Substitutions in a minibinder against a DUF6504 domain-containing protein

The starting design was a 94-residue minibinder set against a strand edge of its target, a DUF6504 domain-containing protein from the FCB group.

Target sequence: MTEEILEKVEVVCWFRGGAVLPCRFRWNGRVYRIARVSSSWESREGEHRNLHYTVSTMSGDAYEIHLDTGSMTWQLDYGYGST

Starting design: MRTARAEVDADGKYVSFEQRRLDSDGEPETVRAYFRLNDEGRPYLALAGTGPVDPHSEEAREARREYGEEEAEDGLPYLPPAVREAIRRARAAR

Predicted complex (target, then binder):
Amino acid sequence: MTEEILEKVEVVCWFRGGAVLPCRFRWNGRVYRIARVSSSWESREGEHRNLHYTVSTMSGDAYEIHLDTGSMTWQLDYGYGST
Amino acid sequence: MRTARAEVDADGKYVSFEQRRLDSDGEPETVRAYFRLNDEGRPYLALAGTGPVDPHSEEAREARREYGEEEAEDGLPYLPPAVREAIRRARAAR
Repeated sequence: MTEEILEKVEVVCWFRGGAVLPCRFRWNGRVYRIARVSSSWESREGEHRNLHYTVSTMSGDAYEIHLDTGSMTWQLDYGYGST
Repeated sequence: MRTARAEVDADGKYVSFEQRRLDSDGEPETVRAYFRLNDEGRPYLALAGTGPVDPHSEEAREARREYGEEEAEDGLPYLPPAVREAIRRARAAR
């Protein structure tokens, strides 16, 4: 079931081919290695764009995160893990 | 909201970005980001978050080993203007 989280997180991302690719995020002191970006999209909020990603981690759980490009802040929005 | 700053470190390997802002509750928060530059002065990795962010952490070092520098490109339009300016200055100083 989807869990709404809405917490700021620390993210390591990679710049490749003009894209921003999240690689890892740290949440509650734990580092989650991203195994796959399953989807990405942009939204416009106010004066700048947000970059959104659904990702799966090496542990098998799924999450949704986004980047506010105006401030370089990352937020963990949703979790889909069952364990 | 007007205190965004970006600086190139002494050896030219990072651009540090700091922005002091108010969150939606009106409480002060500091956003920090570090952009690792390759030998040509192009960013290829970034570490970003609120609160303490450590570009020298084991997680950051592991990422630098895993993700290649050769794919870095100019023209990342999503980067804050202060960061783009700092990158341009770092490259000009080479």

All structures and binding effects described here were computed, and none was measured.

Binder strand 4 paired with the target through backbone hydrogen bonds from Tyr44, Ala46 and Ala48 to target Phe15, Cys13 and Val11, respectively. Nonpolar binder side chains gathered around target Phe15 and Met72. On binder helix 1, Glu62 and Glu66 formed salt bridges with target Arg24 and Arg33.

1. G75V replaced a loop glycine that had no lasting target contact. The variant's predicted engagement with the target intensified, and it became the working design. Binder Val75 rested against target Phe15 and Gly18, probably covering nonpolar surface that glycine could not reach.

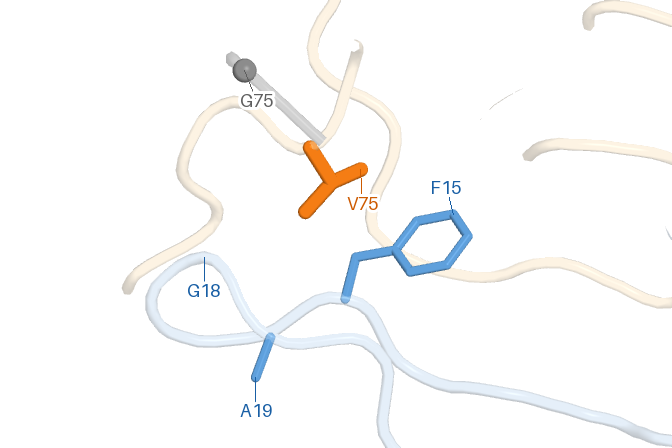
G75V near target Phe15, Gly18 and Ala19, with the old binder laid onto the new pose (old residue gray, new side chain orange, target residues blue). Throughout, dashed lines are the polar contacts of just the one model drawn; the text counts only contacts that most of the models share.

2. V31I+T50V+P52D changed three marginal contacts: strand 3 Val31 grazed target Ser71, Met72 and Thr73, strand 4 Thr50 grazed target Lys8, and loop Pro52 grazed target Glu10. The computed verdict was improved binding, and all three were kept. Binder Ile31 met target Ser71 and binder Val50 met target Lys8, while binder Asp52 stayed peripheral. Closer packing may have helped, though no substitution was isolated.

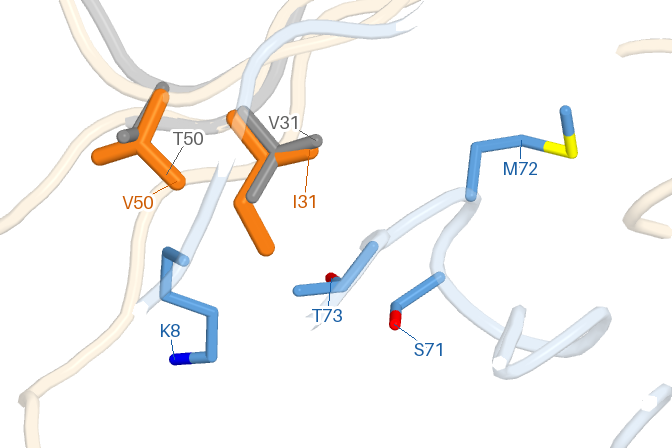
V31I and T50V with target Lys8, Ser71, Met72 and Thr73.

3. I31W+A46F+V50Q enlarged residues lying against target Ser71, Phe15 and Lys8, respectively. The variant was modelled as a severely compromised binder and was dropped. Binder Phe46 kept its backbone bond and reached target Leu67, Met72 and Trp74, but binder Ala33 and Leu45 lost their packing. The added bulk may have disturbed the neighboring fit.

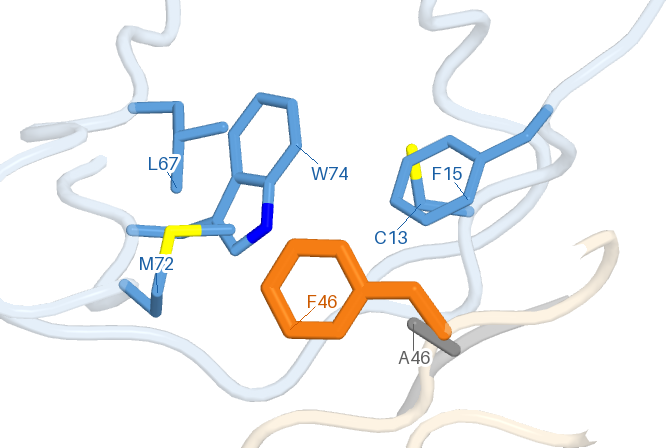
A46F among target Cys13, Phe15, Leu67, Met72 and Trp74.

4. Y44R+E70T+Y78F altered strand-pairing Tyr44 and two loop residues. Binder Glu70 had brushed target Arg16, and binder Tyr78 had lain on target Val20, Arg49 and Leu51 while hydrogen-bonding to target Glu42. In prediction the set seemed to hurt binding badly, and it was discarded. The backbone pairing survived, but binder Phe78 lacked the hydroxyl for target Glu42, and binder Glu66 lost its bridge to target Arg33. Either loss could have contributed.

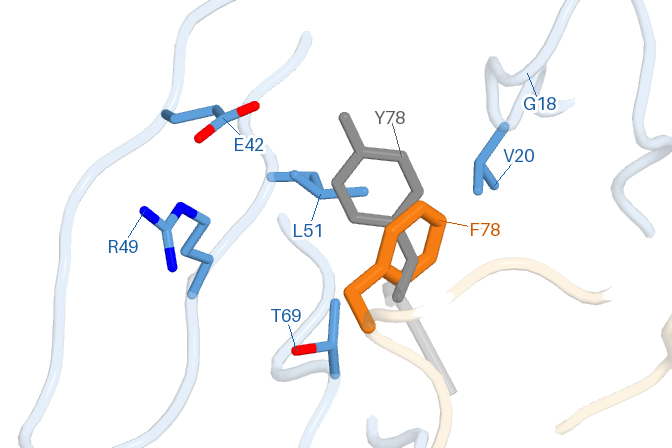
Y78F with target Val20, Glu42, Arg49, Leu51 and Thr69.

5. L47M+E59M+G68E changed strand 4 Leu47, which touched target Glu10; helix residue Glu59, which bridged to target Arg26; and loop Gly68, whose backbone bonded to target Trp14. Predicted engagement remained about steady, so the working design stood. Binder Met59 spread across a patch including target Val12, Phe25 and Val31, and binder Met47 shifted to target Val12. Binder Glu68 gained a bridge to target Arg16 as binder Glu71 lost one, suggesting that contacts were largely traded.

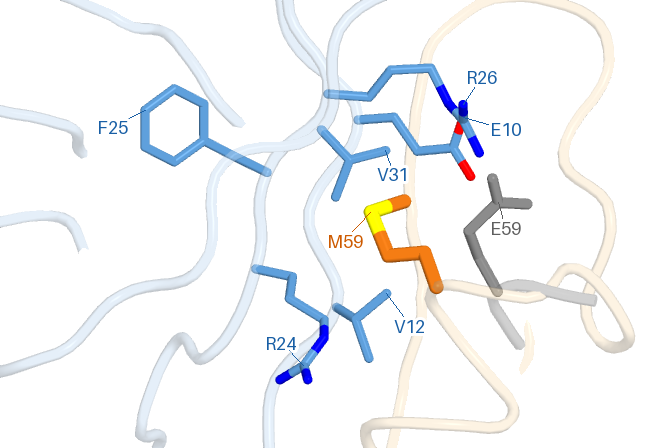
E59M with target Glu10, Val12, Arg24, Phe25, Arg26 and Val31.

6. L45I+A46P+E66L replaced Leu45, which lay on target Val12 and Trp14; Ala46, paired with target Cys13; and Glu66, bridged to target Arg24 and Arg33. The computed verdict was much worse binding, and the set was rejected. No reliable pose emerged. Proline lacks an amide hydrogen and may have broken the strand pairing, but the lost charge was also a candidate.

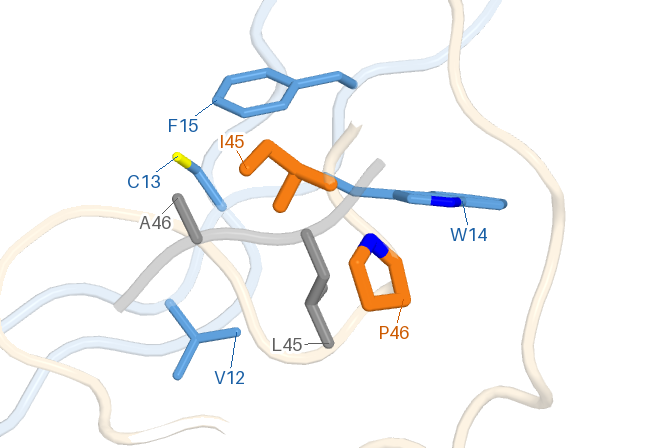
A46P and L45I laid onto the earlier pose, beside target Val12 through Phe15.

7. Y34K changed a strand 3 residue with no persistent target contact. The variant behaved as a weaker binder in the model and was not kept. The lysine made no steady contact either, while binder Ile31 left target Ser71 and binder Leu47 left target Glu10. No direct contact explained the result, although an effect on the binder's own sheet was possible.

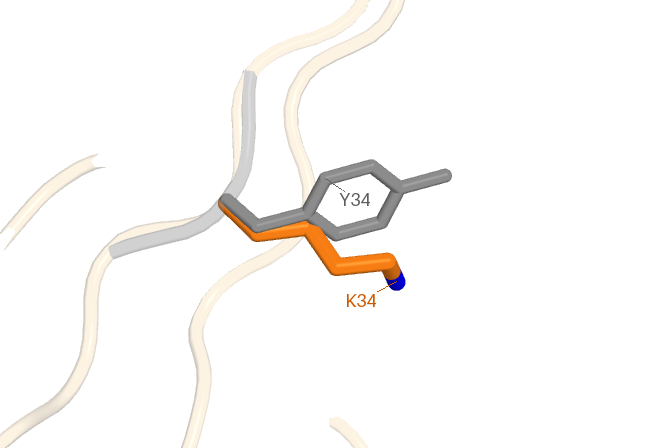
Y34K, with no target residue close enough to draw.

8. P43W+E59D+V75W replaced loop residues Pro43 and Val75, both against target Phe15, and shortened Glu59, the partner of target Arg26. The combination seemed to hurt predicted binding severely and was set aside. The complex could not be placed with confidence. Two tryptophans may have crowded target Phe15.

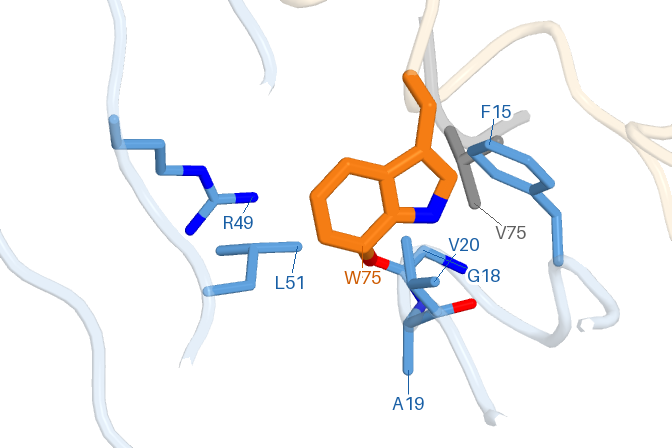
V75W with target Phe15, Gly18, Ala19, Val20, Arg49 and Leu51.

9. E29Q neutralized a strand 3 glutamate that formed a salt bridge with target Lys8. Engagement was predicted to stay about level, and the glutamate was retained. Binder Gln29 held no steady contact, so the bridge probably contributed little, as is common when water competes for charged groups.

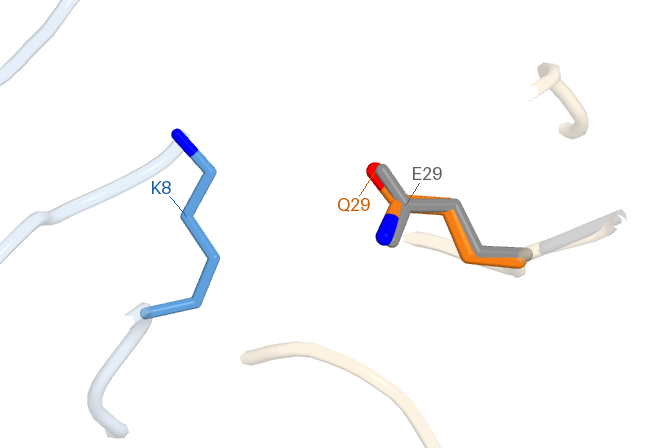
E29Q beside target Lys8.

10. E29G+A33L+E66M removed the glutamates facing target Lys8, Arg24 and Arg33, and enlarged strand 3 Ala33, which touched target Met72. The verdict was sharply worsened predicted binding, and none was adopted. There was no dependable pose. Given trial 9, the lost lysine bridge seemed an unlikely cause, leaving glycine's flexibility, leucine's bulk or the missing helix charge.

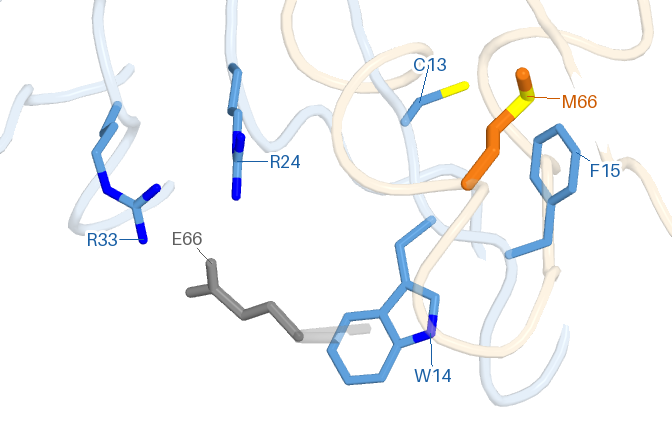
E66M laid onto the earlier pose, near target Trp14, Arg24 and Arg33.

11. Y44L+V75L+P77E changed Tyr44, backbone-paired with target Phe15; Val75, against target Phe15 and Gly18; and loop Pro77, which had no regular contact. The variant was modelled as an improved binder and became the working design. Binder Leu44 kept the pairing, binder Leu75 extended to target Ala19, and binder Glu77 just reached target Arg49. Binder Ala63 also gained a backbone hydrogen bond to target Trp14. Leucine's longer reach in the loop plausibly helped, but its share was not separable.

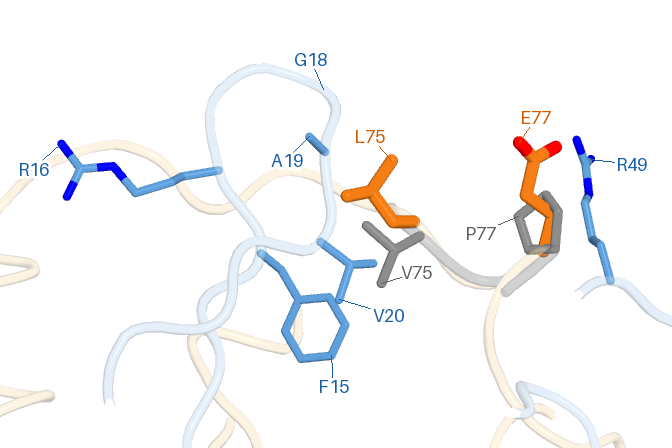
V75L and P77E with target Phe15, Gly18, Ala19 and Arg49.

12. E66L replaced the helix glutamate that lay against target Trp14 and bridged target Arg24 and Arg33. By itself it seemed to hurt computed binding greatly, and it was rejected. No credible pose remained. The arginines probably needed a carboxylate here, whose absence could also have sufficed to explain trials 6 and 10.

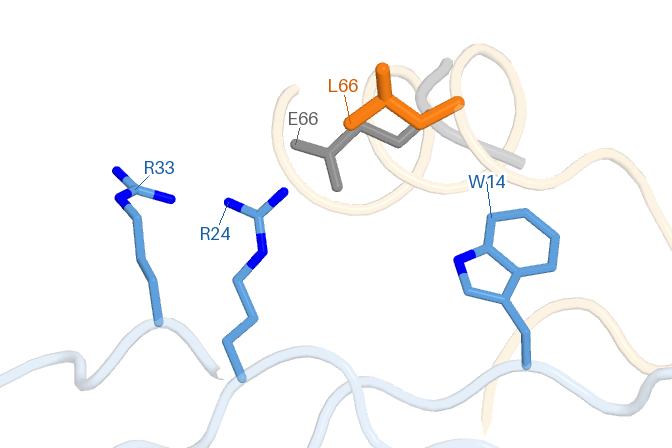
E66L with target Trp14, Arg24 and Arg33.

13. A33L+E59T+Y67S altered Ala33, on target Met72; Glu59, against target Arg24, Arg26 and Val31; and helix residue Tyr67, which covered target Trp14 through Arg16 and bonded to the target Phe15 backbone. Predicted engagement faded steeply, and the working design stood. With no trustworthy pose, both the lost aromatic ring and crowding at binder position 33 remained possible causes.

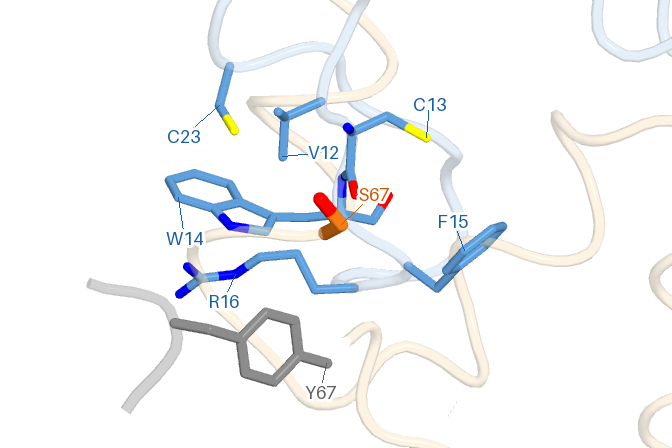
Y67S laid onto the earlier pose, near target Trp14, Phe15, Arg16 and Cys23.

14. I31N+A33L+L44W changed Ile31, by then only skimming target Ser71 through Thr73; Ala33, on target Met72; and Leu44, paired with target Phe15. The computed verdict was far worse binding, so the set was dropped. Its pose was unresolved. Every variant containing A33L had fared badly, suggesting little room there, though it was never tested alone.

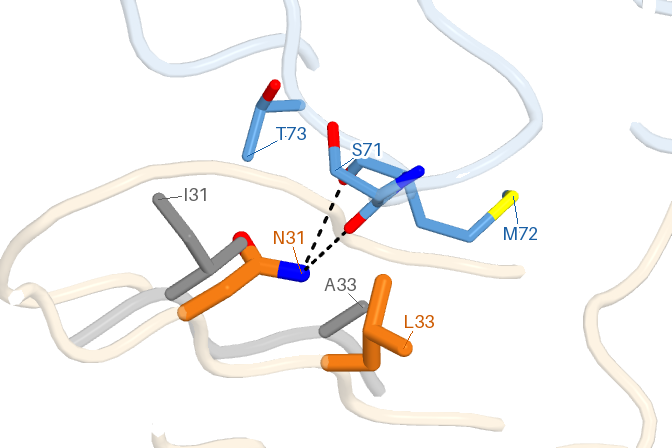
I31N and A33L with target Ser71, Met72 and Thr73.

15. D52L+L75I+L79A changed three loop residues: Asp52, at the fringe of target Glu10; Leu75, over target Phe15, Gly18 and Ala19; and Leu79, also on target Phe15. The variant was predicted to be a heavily compromised binder and was discarded. It found no convincing placement. Reshaping one leucine and truncating the other may have uncovered target Phe15.

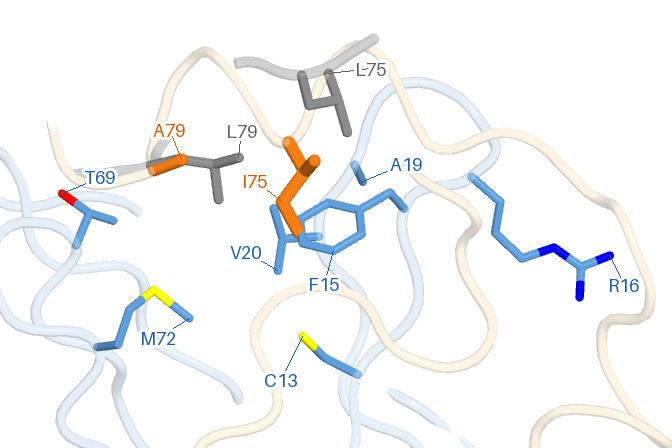
L75I and L79A laid onto the earlier pose, near target Phe15, Ala19, Val20 and Met72.

16. L45W+L47W+E59N replaced Leu45, on target Trp14; Leu47, on target Glu10 and Val12; and Glu59, bridged to target Arg26. The set seemed to hurt modelled binding severely and was not kept. The tryptophans still touched target Trp14 and Val12, and binder Asn59 hydrogen-bonded to target Arg24, with the salt bridge gone. Binder Ala63 and Tyr67 lost their hydrogen bonds to the target, suggesting that the large rings displaced the helix.

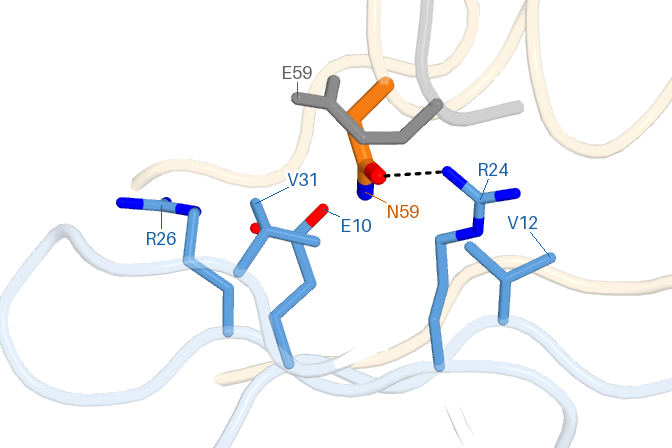
E59N with target Glu10, Val12, Arg24, Arg26 and Val31.

17. F17I+P43I+L45P changed strand 2 Phe17, against target Ser71 and Met72; Pro43, against target Phe15; and Leu45, against target Trp14. Expected engagement fell sharply, and the set was rejected. No reliable complex was obtained. Proline may have distorted the pairing strand, though the other substitutions could also have cost packing.

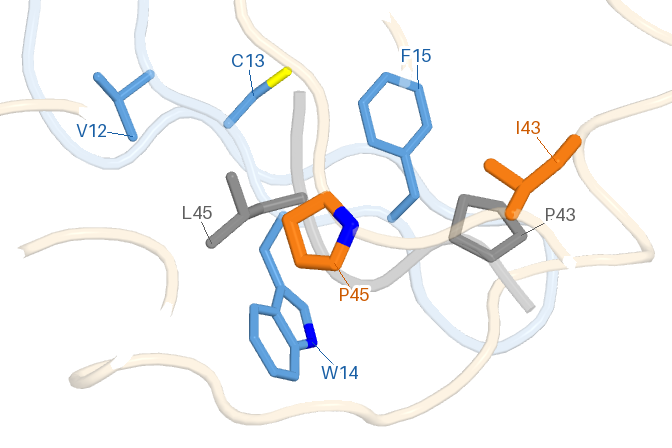
L45P and P43I beside target Val12 through Phe15.

The best design was that of trial 11, with far better predicted binding than the start and a confidently modelled interface. Its net substitutions were V31I+Y44L+T50V+P52D+G75L+P77E.

Final design: MRTARAEVDADGKYVSFEQRRLDSDGEPETIRAYFRLNDEGRPLLALAGVGDVDPHSEEAREARREYGEEEAEDLLEYLPPAVREAIRRARAAR

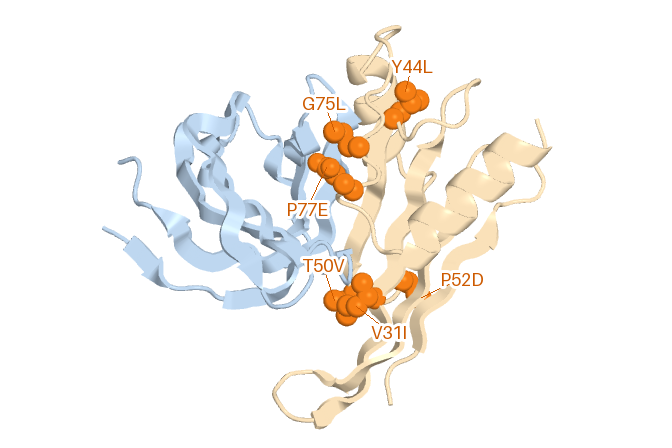
The final complex, with the target pale blue, the binder pale orange and side chains that differ from the start as orange spheres.

The predictions favored a binder whose positions 44, 46 and 48 paired by backbone with target Phe15, Cys13 and Val11. Binder Phe17, Ala33, Phe35, Pro43, Leu79 and Pro80 supplied nonpolar cover for target Phe15 and Met72, which valine or leucine at binder position 75 extended. The clearest polar preference was for binder Glu66, facing target Arg24 and Arg33 alongside binder Glu62, whereas the charges at binder positions 29 and 59 appeared replaceable. Binder Tyr67 and Tyr78 combined packing with hydrogen bonds and seemed worth keeping, as did binder Tyr34 despite its lack of steady contact.

The predictions disfavored a nonpolar residue at binder position 66. On the evidence of combined substitutions only, they also disfavored proline or added aromatic bulk in strand 4, leucine at binder position 33, and either overfilling or thinning the cover around target Phe15.